Interface variants of a nanobody designed against a DUF3024 domain-containing protein

The target is a DUF3024 domain-containing protein from Burkholderiales, and the sequence used may represent a single domain. The site is a surface of β-strands bearing aromatic and aliphatic side chains, bordered by loops and the N-terminal segment.

Target sequence: MQAAAPDRHDAPARSRVVELDGARIRRALRERRRYRYVQPRVRRLGLGWLVSSPNCSRNIDPLGGEIPVAWLVPASHGCWLLHAHDHAQGCWVLKAAGVTLAQALQQVCEDPRREFWP

Starting nanobody (VHH): EVQLVESGGGLVQPGGSLRLSCAASGFTSSSGSYIGWVRRAPGKGEELVAYIVPRVGATDYADSVKGRFTISADISKNTAYLQMNSLRVEDTAVYYCAKVELRGFSFSEHWGQGTLVTVSS

Computed backbone of the complex, before any changes:
Amino acid sequence: MQAAAPDRHDAPARSRVVELDGARIRRALRERRRYRYVQPRVRRLGLGWLVSSPNCSRNIDPLGGEIPVAWLVPASHGCWLLHAHDHAQGCWVLKAAGVTLAQALQQVCEDPRREFWP
Amino acid sequence: EVQLVESGGGLVQPGGSLRLSCAASGFTSSSGSYIGWVRRAPGKGEELVAYIVPRVGATDYADSVKGRFTISADISKNTAYLQMNSLRVEDTAVYYCAKVELRGFSFSEHWGQGTLVTVSS
């Protein structure tokens, strides 16, 4: 049997881990400190997970729409990279590395400096 | 247009070393830009070997190569490097450089053509 060139999707076991991570992120966001009246979206994007939200702040776009909030990228050994979106500069900024998913989500949910939920 | 060109592959004995290079046009300075190495061994799927966020220098490695491989980047030369030490037969694979970038909601991914690394006695 001739194996075709492998696709770039994860193996079944890694895909199952990715689905569990998505569920963990969605569950944690329910405990966020701010903007609990909107439904954020969590979807896979590239190497990680993109958290976006309906425009819950009048300060960013008065016409509404959806804004990027966080980008969470898994790494080895249960560690994660956490990015916030700098809306003024239009870029992603690394806020934490070498943290567990729980630690990253605590930062997103508590957000004491309003870096994720402006 | 982003283009990635890998070099540095070849034949080496177990315990030897190789340094792979990935010359990339259009390196971004944002921390949402990653460059890394994916390998594919004969008859196996793809394995993410290492990546670096060039702006801040953050790195990570697959368990199978940790302690033996080192990824680095030189933004001024638009080049990423993978230093592979203490090579084993199991490291035999085609190594692909990949660049990933997220700007707002816009995601892009670019891949090189691959460079063959063969480790055999």

Numbering is sequential along each chain and follows no antibody scheme. All structures and effects are computed predictions, and none has been confirmed experimentally. Mutations are always in the binder, and each variant is compared with the working design, the best one so far.

Initially, binder S31 and Y34 in CDR1 hydrogen-bond to target H83. In CDR3, L102 and G104 meet target W92, while F105 rests against target L50, S52, E66, I67 and P68.

The binder is modified through F107L and E109H, and its predicted affinity holds about steady. Leucine keeps the phenylalanine's contacts with target L45 and G46. H109 reaches target A5 in a shifted pose, whereas glutamate has no stable partner. Neither mutation is retained.

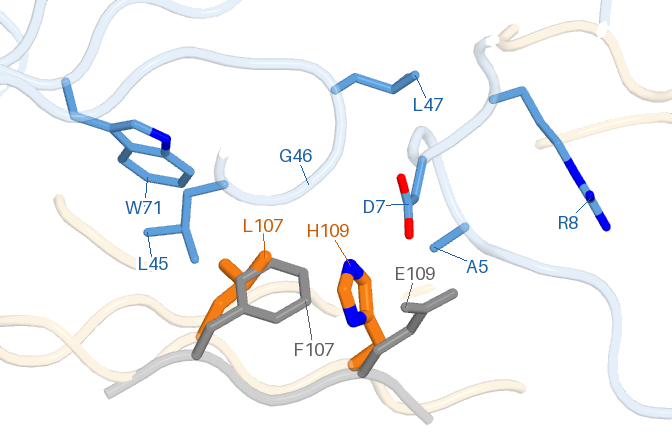
F107L and E109H near target A5, L45 and G46, with old side chains gray, new ones orange and target residues blue. Dashes in these pictures mark polar contacts in a single prediction; the text goes by what most predictions agree on, which may be fewer bonds.

Computed against the working design, S31V with F105I is negative for binding. Valine lacks the hydroxyl of S31, a residue hydrogen-bonded to the backbone of target W92, and isoleucine replaces the flat ring lying against target L50 and P68. No reliable pose emerges, and either change could be responsible.

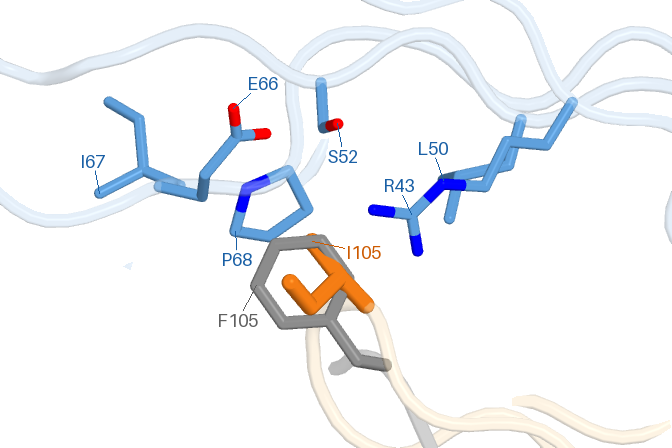
F105I beside target L50, S52, E66 and P68.

One would expect the variant carrying G32K, L102I, G104K and F105S to bind more weakly than the working design. Long, charged side chains replace glycines near target W92, L102 changes its branching, and serine removes the ring at 105. Crowding and lost packing are both plausible, but the new contacts are uncertain.

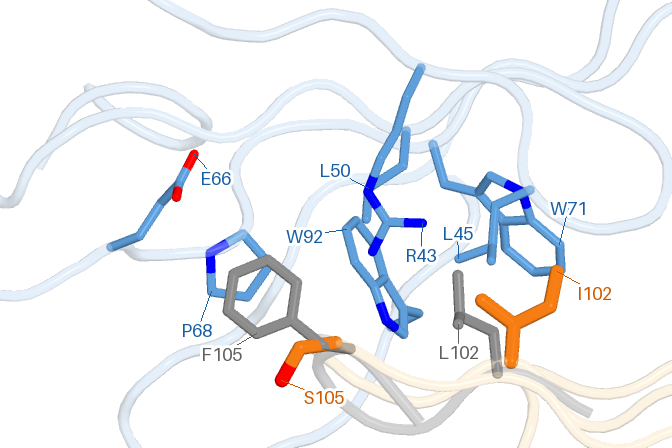
F105S and L102I laid onto the working design's pose, near target L50, P68, W71 and W92.

With S31Y and F105G, predicted affinity falls. A bulky ring replaces the small serine beside target H83 and W92, while glycine leaves no side chain to cover target L50 and P68. The variant cannot be placed with confidence, and the two effects cannot be separated.

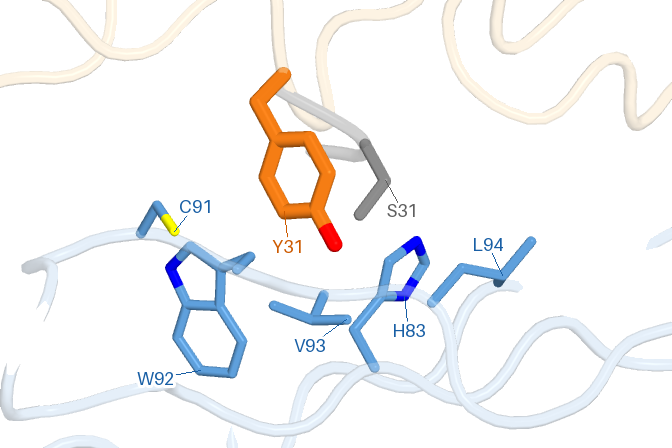
S31Y superimposed on the working design's pose, beside target H83 and W92.

The computed outcome of S29F, A58G, F107W and E109Y is unfavorable for binding. Of the original residues, only F107 packs appreciably, against target L45 and G46; A58 grazes target L94, and S29 and E109 lack consistent partners. Without a dependable pose, the contacts do not explain the decline.

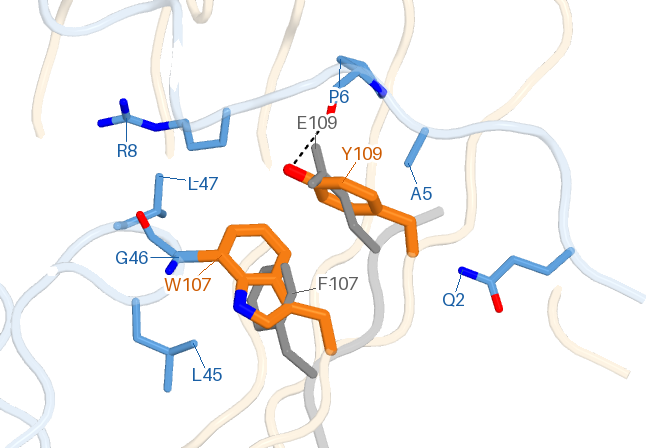
F107W and E109Y near target R8, L45, G46 and L47.

The F105Y variant is expected to bind more weakly than the working design. It adds only a hydroxyl to the ring lying against target L50, S52 and E66 to P68, yet the pose becomes uncertain. This patch may lack room for the hydroxyl, or a partner to compensate for burying it.

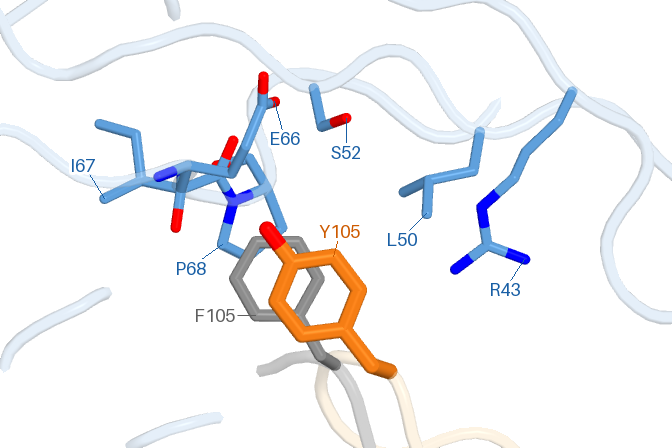
F105Y among target L50, S52, E66, I67 and P68.

Introducing Y34R and L102F lowers predicted affinity. Y34 packs against target W71, L81 and H83, a largely nonpolar surface that may suit a charged arginine poorly. Phenylalanine may also crowd the space L102 occupies among target L45, W71 and W92. No trustworthy pose distinguishes these explanations.

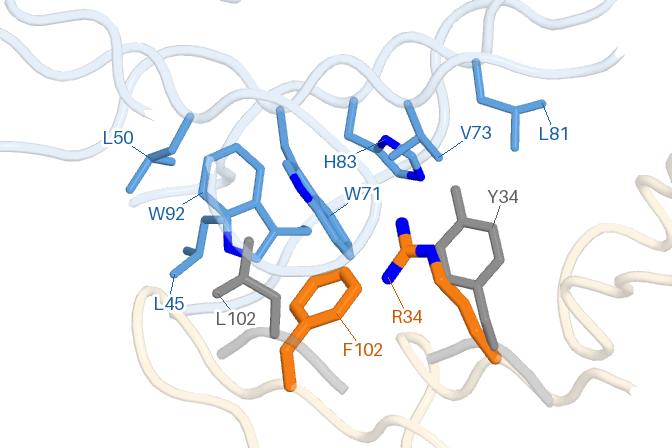
Y34R and L102F laid onto the working design's pose, near target W71, L81, H83 and W92.

Computed against the working design, G104M is negative for binding. The glycine backbone hydrogen-bonds to target W92, whereas methionine's contacts are unresolved. Glycine permits close approaches and backbone angles that other residues disfavor, and the loop may depend on either property.

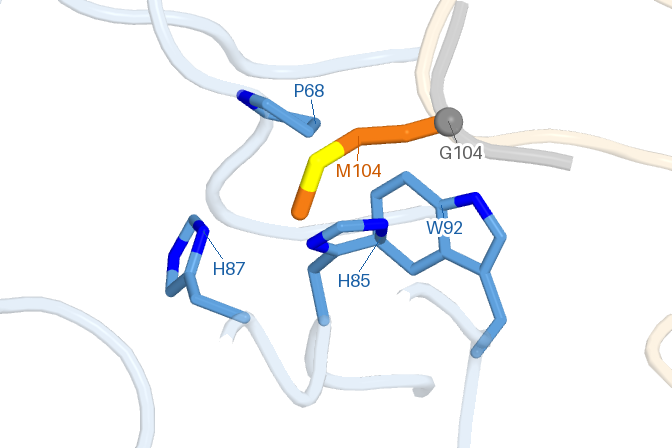
G104M superimposed on the working design's pose, near target P68, H85 and W92.

One would expect Y34F with R103Y to bind less tightly. Phenylalanine lacks the hydroxyl through which Y34 bonds to target H83, while R103 only brushes target W92. The missing hydrogen bond is a plausible cause, although the pose is uncertain and R103Y may contribute.

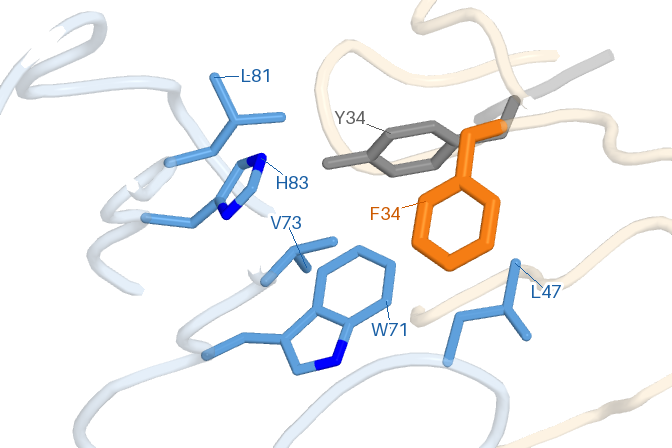
Y34F beside target W71, L81 and H83.

When the binder carries R103K and F105H, its modelled affinity falls. Lysine preserves the positive charge near target W92, while histidine offers a smaller, more polar ring to the patch around target L50. A preference for phenylalanine would fit the earlier variants, but no reliable structure supports that reading.

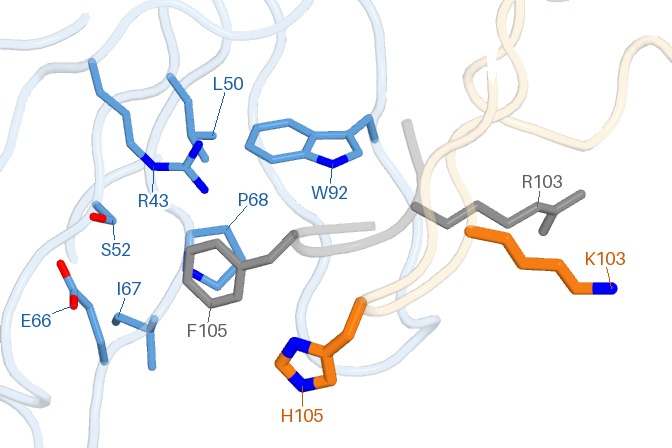
F105H and R103K laid onto the working design's pose, near target L50, P68 and W92.

Computed against the working design, E109W is strongly positive for binding. Where glutamate makes no lasting contact, tryptophan packs against target A11 and L47, and its broad ring probably helps bridge the N-terminal segment and the loop around L47. The pose shifts: binder Y34 gains target V73, V56 gains target A97, and F107 gains target L47, while S31 loses its bond to the target W92 backbone. This variant becomes the working design.

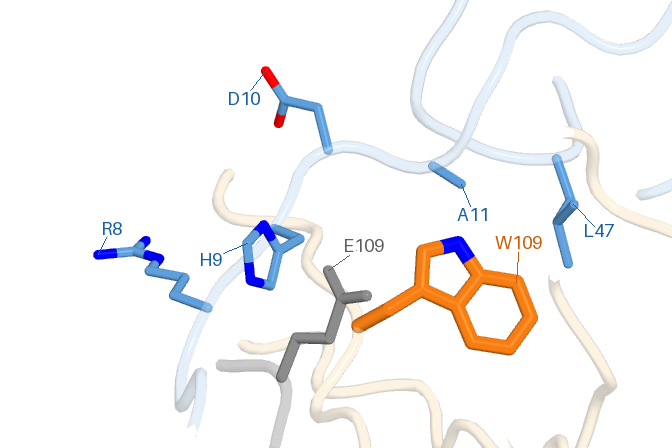
E109W near target R8, A11 and L47.

The W109Y variant is expected to bind far more weakly than the working design. Packing against target A11 and L47 gives way to an ill-defined pose. An aromatic ring alone seems insufficient here, and the larger surface or particular shape of tryptophan may be needed.

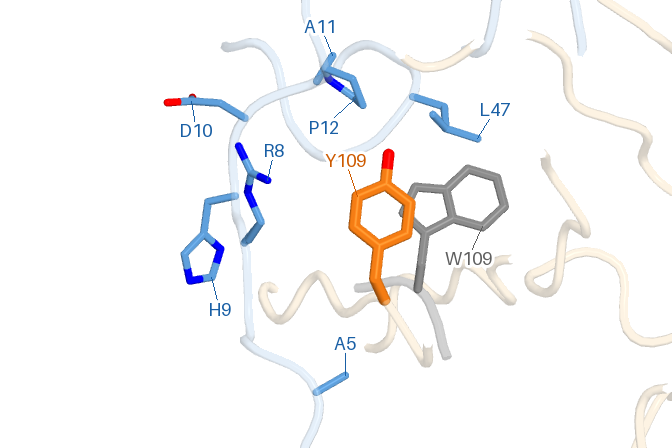
W109Y near target A11, P12 and L47.

The binder is modified through G32A, Y51W, L102P and S106D, and its predicted affinity rises. Glycine at 32 only grazes target L94, whereas alanine packs against target W92. In CDR2, W51 keeps tyrosine's contact with target L47 and trades a hydrogen bond to the target P74 backbone for packing against target A75 and L81. P102 retains target W71 and W92 but loses L45, and neither residue at 106 has a steady partner.

Elsewhere, the binder G104 backbone gains a bond to target H85, V38 meets target P12, and F107 moves from target L47 to L50, while binder V53 and V56 lose contacts. Added nonpolar packing may explain the gain, but no mutation can be credited alone. All four are carried forward.

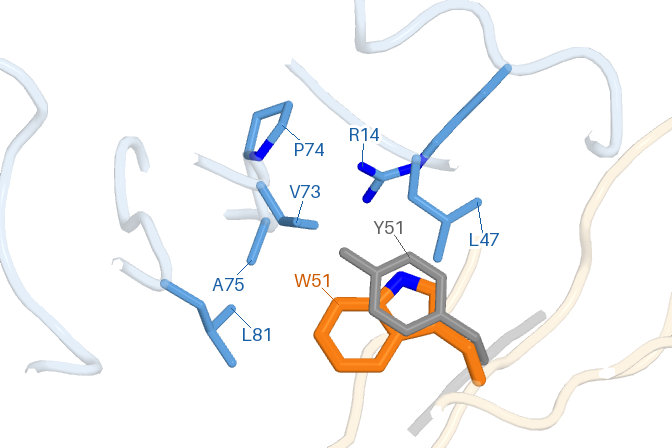
Y51W beside target L47, P74, A75 and L81.

Computed against the working design, the combination of S30L, Y34L, G104W and F105I is strongly negative for binding. S30 has no consistent partner, but the other three sit within the interface. Leucine cannot reproduce the Y34 hydrogen bond to target H83, tryptophan adds bulk where the G104 backbone bonds to target H85 and W92, and isoleucine removes the ring covering target L50 and P68. Any of these could contribute, and the resulting pose is unreliable.

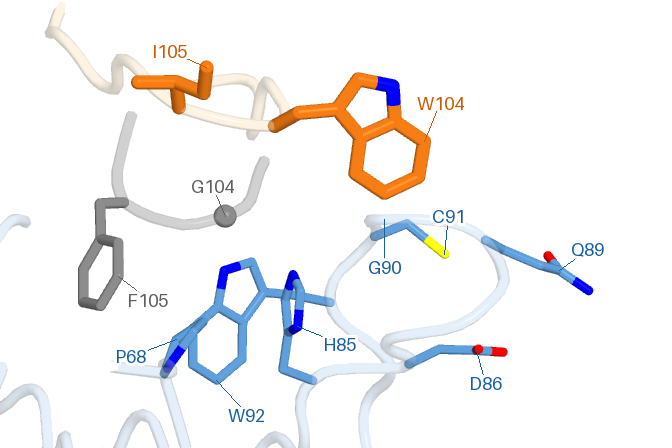
G104W and F105I laid onto the working design's pose, near target P68, H85 and W92.

One would expect the reversion P102L to bind about as tightly as the working design. Both residues pack against target W71 and W92. Binder V53 and V56 regain their contacts, while G104 loses its bond to target H85 and F107 loses some packing. Proline therefore seems unnecessary for the earlier gain, although it stays in the working design.

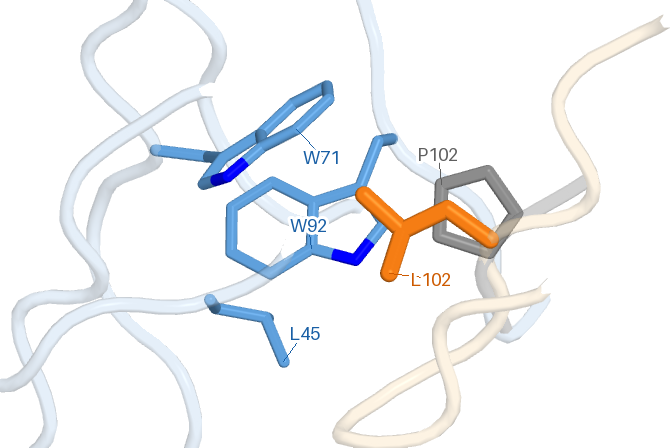
P102L beside target L45, W71 and W92.

With S31A, F105W, F107R and H110T, predicted affinity falls sharply. Alanine loses the serine's hydrogen bond to the target L94 backbone. W105 contacts the same residues as phenylalanine, but R107 keeps only target L45, giving up L50, W71 and W92. T110 loses a marginal contact with target R8, and binder A32, W109 and W111 also shed contacts. A charge at 107 may suit its nonpolar surroundings poorly, although the other mutations could share the blame.

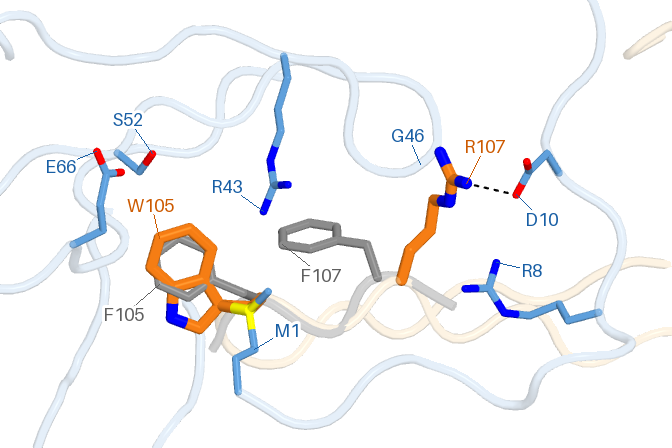
F105W and F107R near target R43, G46, S52 and E66.

The computed outcome of F107H is essentially flat for binding. Histidine keeps the packing against target L45 and W71, loses L50, and hydrogen-bonds to target W92 in place of packing against it. Binder W111 also loses target R8. The new bond may offset the lost nonpolar contact, and the working design keeps phenylalanine.

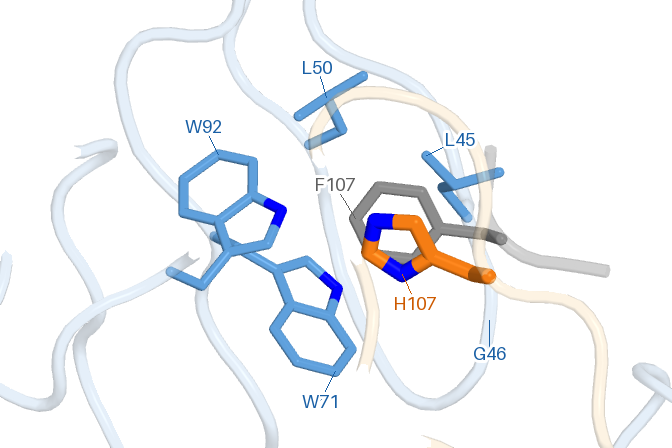
F107H among target L45, L50, W71 and W92.

The variant carrying S31G and A32I is expected to bind more tightly than the working design. Glycine gives up the serine's bond to the target L94 backbone and only skims target C91 and W92. Whereas alanine packs against target W92 alone, I32 also reaches target H83 and L94, and its backbone hydrogen-bonds to that of W92. Binder D60 gains target R16 and R103 gains target G90, while F107 and W111 each lose a contact. Isoleucine may fill this surface more fully, perhaps helped by the flexible glycine beside it, but neither mutation is tested alone. Both are retained.

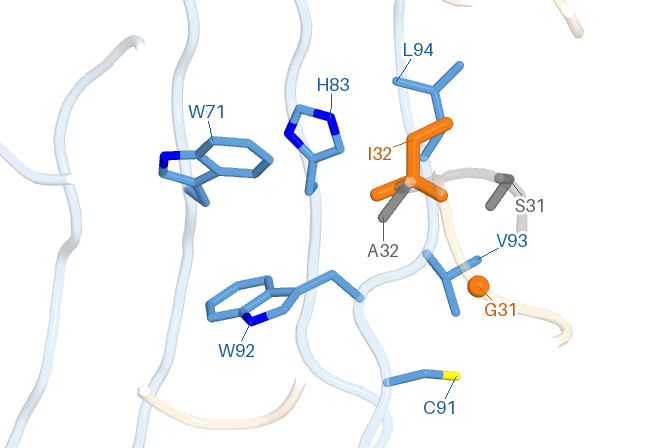
A32I and S31G beside target H83, C91, W92 and L94.

This last variant is the best overall and is predicted to bind far more tightly than the starting nanobody, from which it differs by S31G, G32I, Y51W, L102P, S106D and E109W.

Final nanobody: EVQLVESGGGLVQPGGSLRLSCAASGFTSSGISYIGWVRRAPGKGEELVAWIVPRVGATDYADSVKGRFTISADISKNTAYLQMNSLRVEDTAVYYCAKVEPRGFDFSWHWGQGTLVTVSS

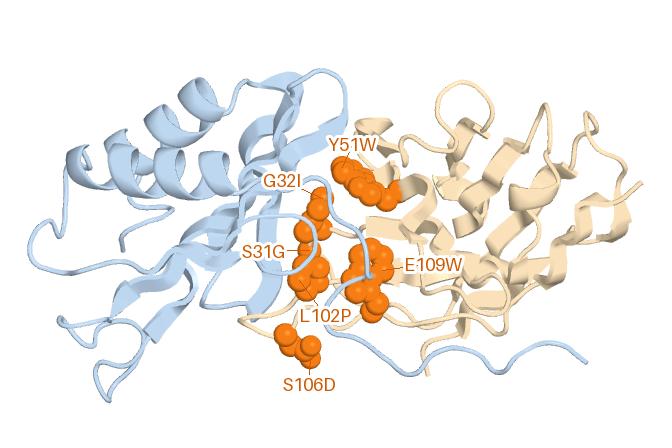
The whole final complex, with the target pale blue, the binder pale orange and side chains that differ from the start as orange spheres.

The predictions favor a binder that covers the target's nonpolar strand surface with closely matched side chains. The clearest preferences are tryptophan at 109, against target A11, P12 and L47; phenylalanine at 105, against target L50, S52 and E66 to P68; and glycine at 104, whose backbone bonds to target H85 and W92. Combined variants also support tyrosine at 34, bonded to target H83; isoleucine at 32, preceded by glycine, against target W92; and tryptophan at 51, against target L47, V73, A75 and L81. In the confidently modelled final complex, binder D60 and D106 form salt bridges with target R16 and R8, respectively, although their individual value is untested.

Position 102 accepts proline or leucine, and 107 accepts phenylalanine, histidine and, in an early paired variant, leucine. The predictions argue against tyrosine or glutamate at 109, tyrosine at 105 and a bulky residue at 104. Less directly, they also disfavor the other replacements tried at 105, loss of the tyrosine at 34 and arginine at 107.